The surface this binder covered was a stretch of beta strands with a loop at one end, on holo-[acyl-carrier-protein] synthase from Chloroflexus aurantiacus. The strands offered leucines, valines and a tryptophan, interspersed with serines and histidines, while the loop carried an aspartate and a glutamate.

Target sequence: MLYHGVDLVEVARIRHAVVRYGQRFVQRVYTATEQADCLAGSGDVRYEALAARWAAKEACAKALGIGLRGLGALAVADRPRAGFHEIEVVRDNDGRPVLRLSGFAAEQAAALGICALAVSLSHTDELALASVVAWAG

The binder was a 72-residue miniprotein that met this surface with two helices.

Starting design: SDPAEAKRKRQIRRLIRKLQERIKVLPAAFKFALKGAKDKGDDAEAAQVEKNYRDGYSAMTSVIRKLEKLIQ

The two are predicted to dock like this:
Amino acid sequence: MLYHGVDLVEVARIRHAVVRYGQRFVQRVYTATEQADCLAGSGDVRYEALAARWAAKEACAKALGIGLRGLGALAVADRPRAGFHEIEVVRDNDGRPVLRLSGFAAEQAAALGICALAVSLSHTDELALASVVAWAG
Amino acid sequence: SDPAEAKRKRQIRRLIRKLQERIKVLPAAFKFALKGAKDKGDDAEAAQVEKNYRDGYSAMTSVIRKLEKLIQ
């Protein structure tokens, strides 16, 4: 079985959320590893990198057929939801992005029989794009 | 022409190429998954494989169309 997800996010949307909510938004959506991976050498936040990881979480949730618990999302839904940290973007030894799943997201992947996941991240100054392909069996 | 606009269009074309590359591998993956379902005689799985392929292809082409409009 093959599963797909894709998401396109405006970098400005993420920048505005960081400006308005600060560390509350950042810590709620991104793990410590993801935060570290989104810093420039100067120590400045790379908003395009944060936006790409937001898009990756959305694309992965779509591929798994689940939702994400948004900042204002209600607990009751007609569709199961994962937390943002449960879909983590890390880097392999070559620096390439890899998805690491936990919690409900991992349980859903196991229920679907998923044995491999691939993520692609890219961005412009204004847009971030992620695509996820998952393979079962 | 405006160098900043030219850079923006080049960056968006790069996103389009990334999606096109992902789409190029879908037919082979679909054929493999479909054969697996058919070998098991699982008609429900075969139908789901076809739906997943169409939905994934449609989602990616929809994003490509949005990006193409931004560089008109």
């Amino acid at each position: 079985m093959l599963y797909h997800g894709v998401d396109l996010v405006e970098v400005a949307r993420i920048r505005h959320a960081v400006v308005r909510y600060g560390q509350r938004f950042v810590q709620r959506v991104y793990t410590a590893t993801e935060q570290a991976d989104c810093l420039a050498g100067s120590g400045d936040v790379r908003y395009e990198a944060l936006a790409a990881r937001w898009a990756a979480k959305e694309a992965c949730a779509k591929a798994l057929g689940i939702g994400l618990r948004g900042l204002g999302a209600l607990a009751v839904a007609d569709r199961p939801r994962a937390g943002f940290h449960e879909i983590e973007v890390v880097r392999d030894n070559d620096g390439r992005p890899v998805l690491r799943l936990s919690g409900f997201a991992a349980e859903q992947a196991a229920a679907l029989g998923i044995c491999a996941l691939a993520v692609s991240l890219s961005h412009t100054d204004e847009l971030a794009l992620a695509s996820v392909v998952a393979w079962a069996g | 022409s405006d160098p900043a606009e030219a850079k923006r269009k080049r960056q968006i074309r790069r996103l389009i190429r990334k999606l096109q590359e992902r789409i190029k591998v879908l037919p082979a993956a679909f054929k493999f998954a479909l054969k697996g379902a058919k070998d098991k005689g699982d008609d429900a799985e075969a139908a789901q494989v076809e739906k997943n392929y169409r939905d994934g292809y449609s989602a990616m082409t929809s994003v490509i169309r949005k990006l193409e409009k931004l560089i008109q």

All the structures and binding outcomes here came from computation, and none was measured.

At the start, the binder's first helix ran from the acidic loop, where its Lys7 and Arg8 paired with the target's Asp125 and Glu126, across the strands to target Trp135. The second helix lay along the target's N-terminal strand, from Met1 to Leu8. In each round, a script made changes to the parent sequence, meaning the best binder so far.

## Round 1: Leu15Met + Ala33Val

Leu15Met + Ala33Val probably impaired binding, according to the prediction, and the parent stayed. Binder Leu15 had nestled among the target's Ser122, His123, Thr124, Leu127 and Leu129. Methionine kept these neighbours and reached target Ala128, while the new valine pressed against target Met1.

Nearby, binder Lys18 gained a hydrogen bond to the target backbone and binder Gln11 lost one. Flexible methionine may have fitted less snugly than branched leucine, although the valine could share the blame.

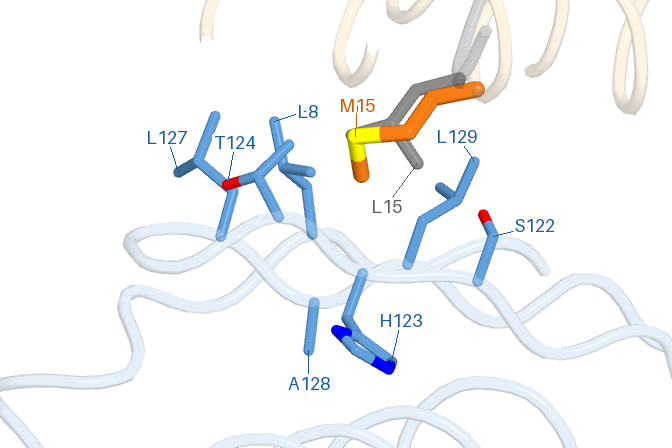
Leu15Met, with the old side chain in gray, the new one in orange, and target residues including Ser122, Thr124 and Leu129 in blue. Only one of the repeated predictions is pictured each time, with dashes for its possible hydrogen bonds; the text goes by what most predictions agree on, which may be fewer bonds.

## Round 2: Arg8Leu + Asn52Trp

The predicted takeaway for Arg8Leu + Asn52Trp: binding deteriorated sharply. In the parent, Arg8 formed a salt bridge with target Glu126, and Asn52 hydrogen-bonded to the backbone of target Leu2. The variant could not be placed reliably and was dropped. Leucine cannot pair with an acid, and tryptophan may have been too bulky so close to the strand.

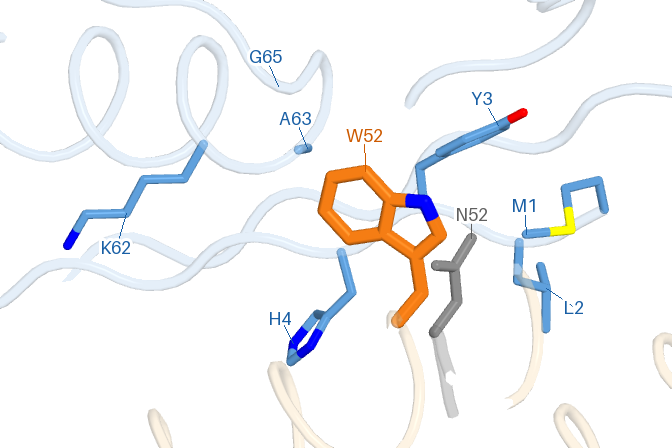
Asn52Trp with the target's Met1, Leu2, Tyr3 and His4.

## Round 3: Gln11Lys + Lys18His

Gln11Lys + Lys18His, when placed in the parent sequence, left predicted binding about where it was. Binder position 11 traded a hydrogen bond to the backbone of target Asp125 for a salt bridge with that residue, and the histidine added a hydrogen bond to target Ser120.

However, binder Lys7 lost its own bridge to target Asp125, and binder Leu15 slipped off target Leu129. Gains and losses may have cancelled, and the parent was kept.

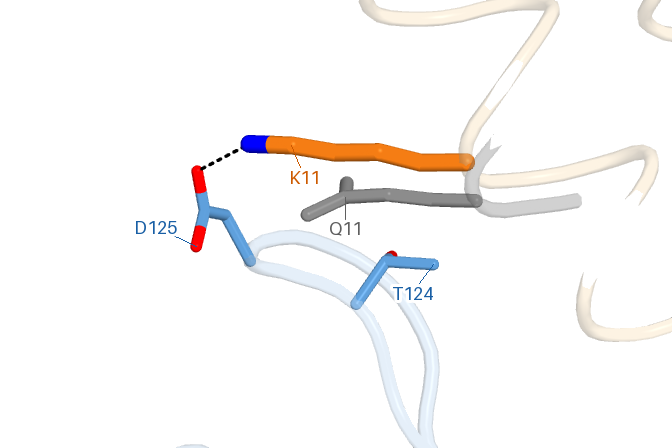
Gln11Lys beside target Thr124 and Asp125.

## Round 4: Arg14Gln + Ala59Val

As modelled, Arg14Gln + Ala59Val may have rendered the binder far less potent than its parent. The shorter glutamine gave up arginine's hydrogen bond to the backbone of target His123. On the second helix, valine rested against target Val6, which alanine had only grazed. These contacts did not reveal why the cost was so large, and both changes were discarded.

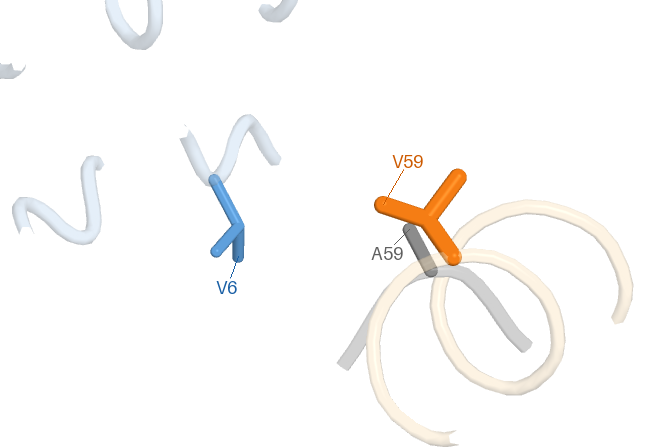
Ala59Val next to target Val6.

## Round 5: Lys7Tyr + Leu15Phe

Lys7Tyr + Leu15Phe left the design a much weaker binder in the prediction, so the parent stood. Tyrosine lost the salt bridge to target Asp125, and binder Gln11 lost its hydrogen bond to that residue's backbone. Phenylalanine kept leucine's contacts and extended to target Leu8. A looser hold on the loop, crowding by the ring, or both could explain the decline.

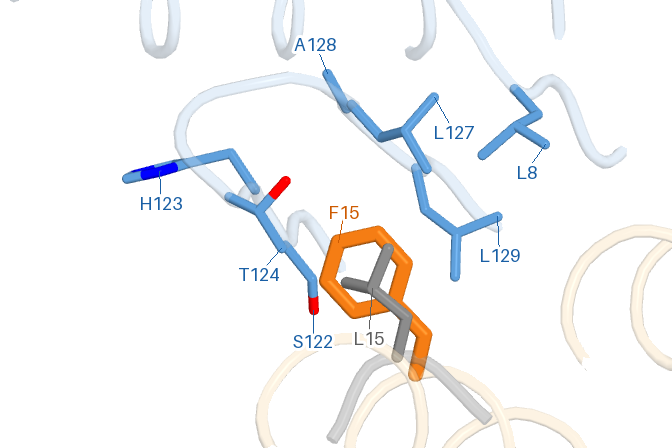
Leu15Phe among target residues including Leu8, Ser122, Leu127 and Leu129.

## Round 6: Leu19Lys + Leu26Phe

Leu19Lys + Leu26Phe probably impaired binding severely, the model indicated, and was set aside. Binder Leu19 had leaned on target Leu129, while binder Leu26 skimmed target Leu2. No trustworthy arrangement emerged for the variant, but burying a charge against leucine is usually costly, and the larger ring may have added strain.

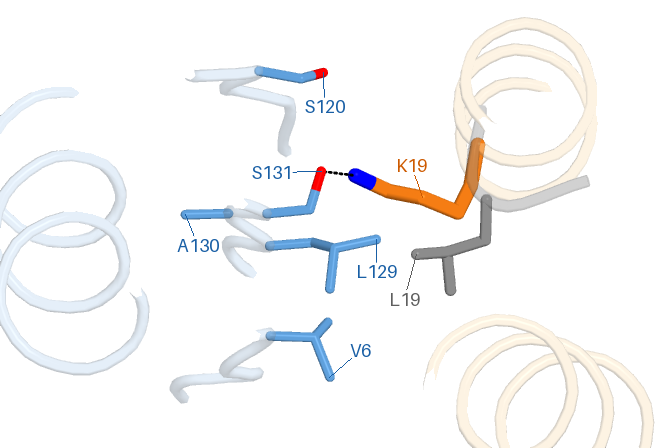
Leu19Lys with target Val6, Ser120, Leu129 and Ser131.

## Round 7: Lys7Glu + Asn52Asp

For Lys7Glu + Asn52Asp, the takeaway was a steep fall in predicted binding, and neither change survived. The bound structure was uncertain, leaving only chemical inference. Glutamate put a negative charge where lysine had paired with target Asp125, inviting repulsion. Aspartate lacks asparagine's hydrogen-bond donor, which may have broken the link to the backbone of target Leu2.

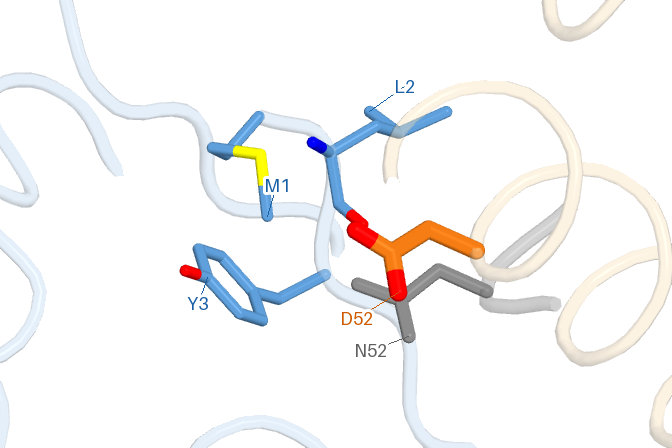
Asn52Asp alongside target Met1, Leu2 and Tyr3.

## Round 8: Leu15Thr + Ala33Phe

Placed in the parent sequence, Leu15Thr + Ala33Phe shifted computed binding very unfavorably, and the parent remained. The model could not settle where the variant sat. Threonine, smaller and less suited to helices, may have underfilled leucine's site beside target Leu127 and Leu129. Phenylalanine added bulk where alanine had only brushed target Met1 and Trp135.

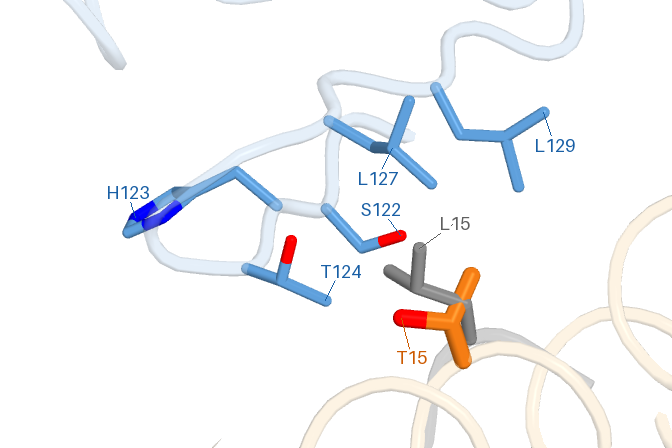
Leu15Thr with target Ser122, His123, Thr124, Leu127 and Leu129.

## Round 9: Phe32Tyr + Leu67Phe

Phe32Tyr + Leu67Phe may have made the binder much less potent, going by the prediction, and was rejected. Binder Phe32 had rested on target Trp135, and binder Leu67 on target Leu8. The added hydroxyl or the new ring might have disturbed these hydrophobic fits, but there was no dependable structure to show how.

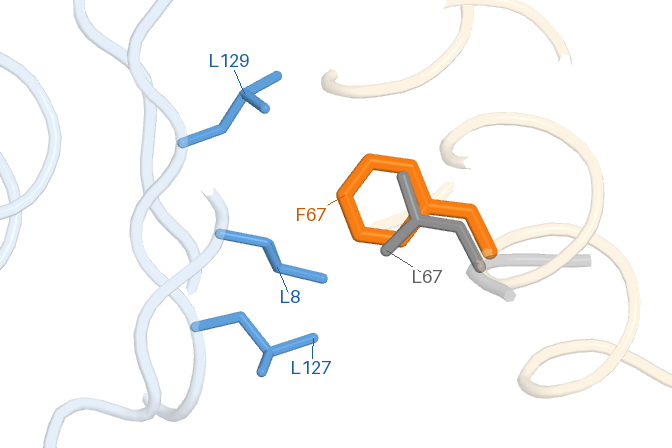
Leu67Phe near target Leu8, Leu127 and Leu129.

## Round 10: Ile12Lys + Leu70Phe

Ile12Lys + Leu70Phe left a far weaker predicted binder, which was not kept. Binder Ile12 and Leu70 had made only glancing contact with target Thr124 and Leu127, respectively, and the variant had no reliable placement. Such light contacts did not explain so large a loss.

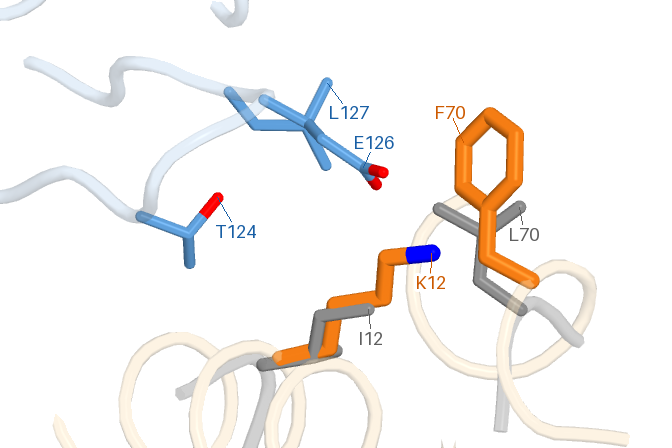
Ile12Lys + Leu70Phe with target Thr124, Glu126 and Leu127.

## Round 11: Arg22Met + Gly36Ala

Arg22Met + Gly36Ala probably improved binding, by the model's estimate, and the variant became the parent sequence. Arginine had lain against target Val133, whereas methionine settled on target Ser131. Binder Glu45 also met target Met1, while binder Val63 left target Val6.

An uncharged chain may have suited these strands better than arginine. Alanine, like the glycine it replaced, had no lasting target contact here, but it could have steadied the first helix. Neither change was tested alone.

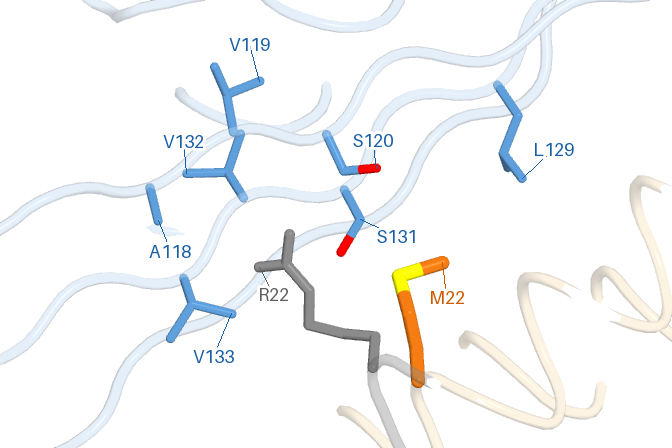
Arg22Met with target residues including Ser120, Ser131 and Val133.

## Round 12: Ala29Val + Val63Asp

The computed takeaway for Ala29Val + Val63Asp: binding deteriorated badly, and the pair was dropped. The new valine made firmer contact with target Leu2, while aspartate stayed against target Leu8, as valine had before it. Holding a charge against that greasy side chain was a plausible penalty. Binder Gln11 also lost its hydrogen bond to the backbone of target Asp125.

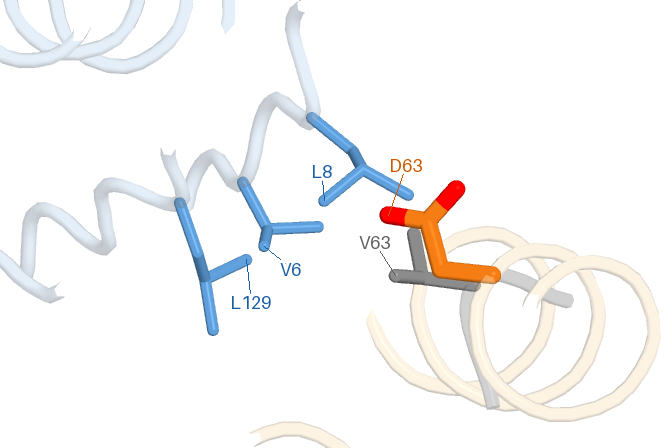
Val63Asp beside target Val6, Leu8 and Leu129.

## Round 13: Glu45Pro + Tyr57Ala

Glu45Pro + Tyr57Ala, once in the parent sequence, shifted predicted binding far downward and went no further. Proline retained little of glutamate's contact with target Met1, and binder position 57 had no steady target partner before or after. New hydrogen bonds from binder Lys18 did not rescue the design. Proline may have distorted the second helix, or removing tyrosine may have loosened the binder's own fold.

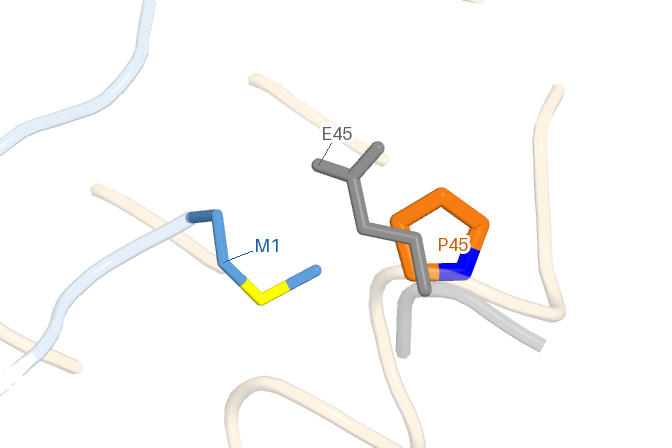
Glu45Pro next to target Met1.

## Round 14: Arg8Gln + Glu45Leu

In the model, Arg8Gln + Glu45Leu may have rendered the binder far less potent than the parent, which was retained. Glutamine lost the salt bridge to target Glu126, and leucine hardly reached target Met1, where glutamate had rested. Either loss could have mattered, and a greasier side chain did not guarantee closer packing.

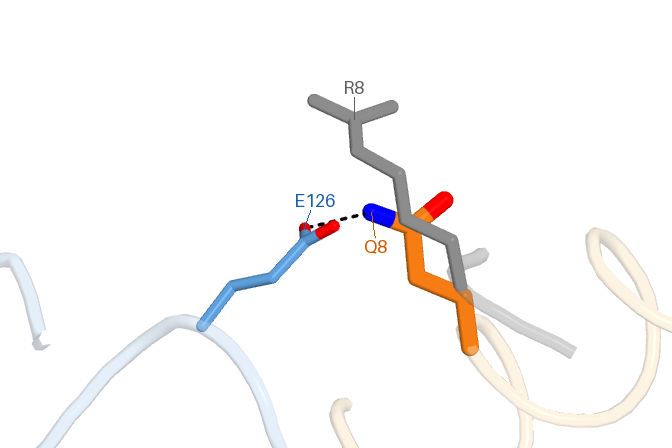
Arg8Gln with target Glu126.

## Round 15: Gln11Leu + Leu15Asn

Gln11Leu + Leu15Asn left the design a much weaker binder by prediction, and it was discarded. Its position on the target was unresolved. Leucine's side chain cannot reproduce glutamine's hydrogen bond to the backbone of target Asp125, and polar asparagine was likely a poor partner for target Leu127 and Leu129.

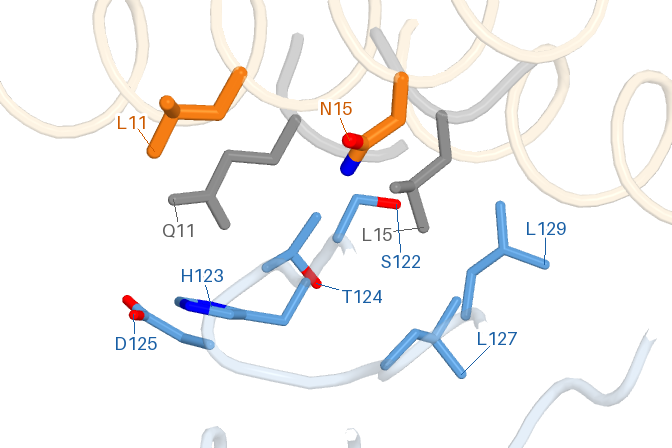
Gln11Leu + Leu15Asn with target residues including Thr124, Asp125, Leu127 and Leu129.

## Round 16: Pro27Tyr + Met60Phe

Pro27Tyr + Met60Phe probably improved binding greatly, the prediction suggested, and both changes entered the parent sequence. Binder Met60 had touched target Val6. Phenylalanine kept that contact and spread to target His4, Ser131 and Val133. Binder Met22 also gained target Ala118, Val119 and Ser120 as neighbours.

The broad ring seemed to fill space across the strands. Tyrosine made no steady target contact, but replacing proline may have regularized the first helix, so the credit could not be divided.

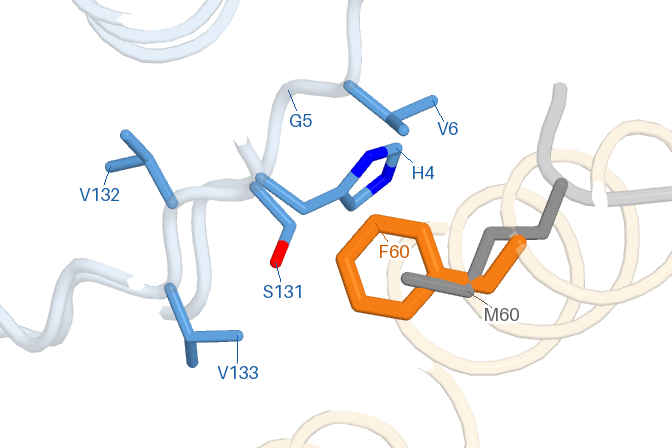
Met60Phe with target His4, Val6, Ser131 and Val133.

## Round 17: Phe30Ile + Asp55Ile

The takeaway for Phe30Ile + Asp55Ile: modelled binding deteriorated steeply, so the parent stayed. The isoleucines firmed up faint contacts with target Leu2 and His4, respectively. At the loop end, binder Arg8 formed a salt bridge with target Glu126, but binder Gln11 lost a hydrogen bond to target Asp125, and binder Leu15 exchanged target Ser122 and His123 for Leu127. Local gains may have come at the price of a poorer overall fit.

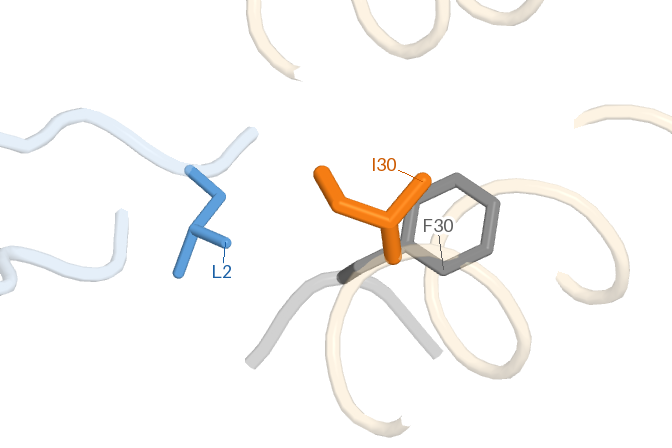
Phe30Ile beside target Leu2.

## Round 18: Arg14Leu + Asp55His

Arg14Leu + Asp55His, when placed in the parent sequence, left expected binding roughly unchanged and was not adopted. Leucine gave up the hydrogen bond to the backbone of target His123, while the histidine and binder Leu26 both closed on target His4. Either that bond was dispensable or the new packing offset it. If it was dispensable, Ala59Val was the likelier cause of the loss in round 4.

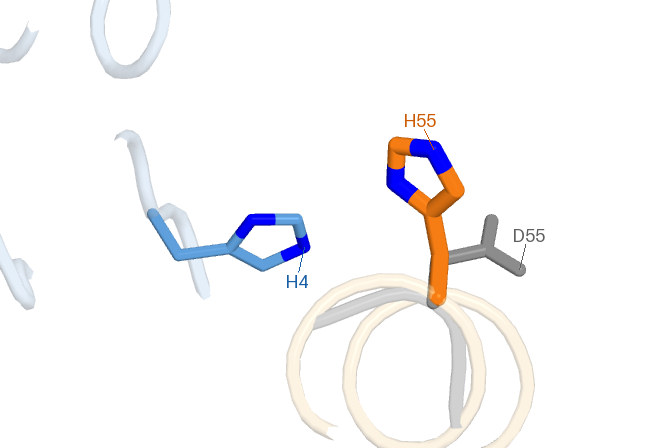
Asp55His next to target His4.

## The final design

The best design came from round 16 and carried Arg22Met + Pro27Tyr + Gly36Ala + Met60Phe. It was predicted to bind far better than the start, with a confidently modelled interface.

Final sequence: SDPAEAKRKRQIRRLIRKLQEMIKVLYAAFKFALKAAKDKGDDAEAAQVEKNYRDGYSAFTSVIRKLEKLIQ

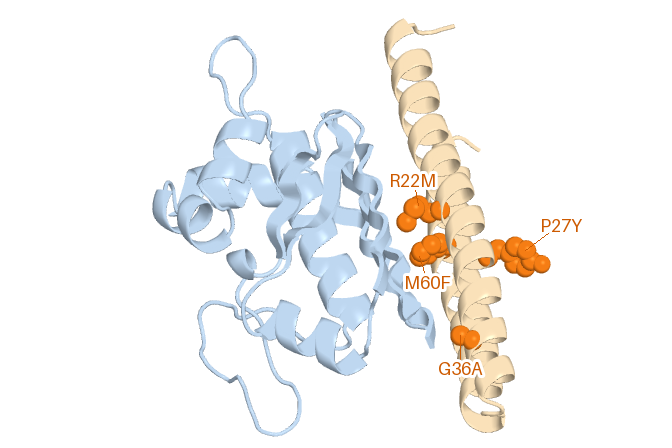
The final complex, with the target in pale blue, the binder in pale orange, and side chains that differ from the start as orange spheres.

## What this target wanted

The predictions favored a hydrophobic centre laid across the strands: binder Leu15 and Leu19 on target Leu129, binder Met22 and aromatic Phe60 over target Ser131 and Val133, and binder Val63 and Leu67 along target Val6 and Leu8. Farther out, binder Phe32 covered target Trp135.

Around that centre, they favored polar anchors. These were the binder's positive Lys7, hydrogen-bonding Gln11 and perhaps Arg8 facing the acidic loop, and the amide of binder Asn52 at the backbone of target Leu2. Both improvements also removed a glycine or proline from the first helix.

Because changes came in pairs, the warnings are inferences. The predictions argued against charges on the hydrophobic face, acids opposite the loop and new prolines in a helix. Every variant that replaced binder Leu15 or Asn52 fared worse, and extra contact did not by itself mean better predicted binding.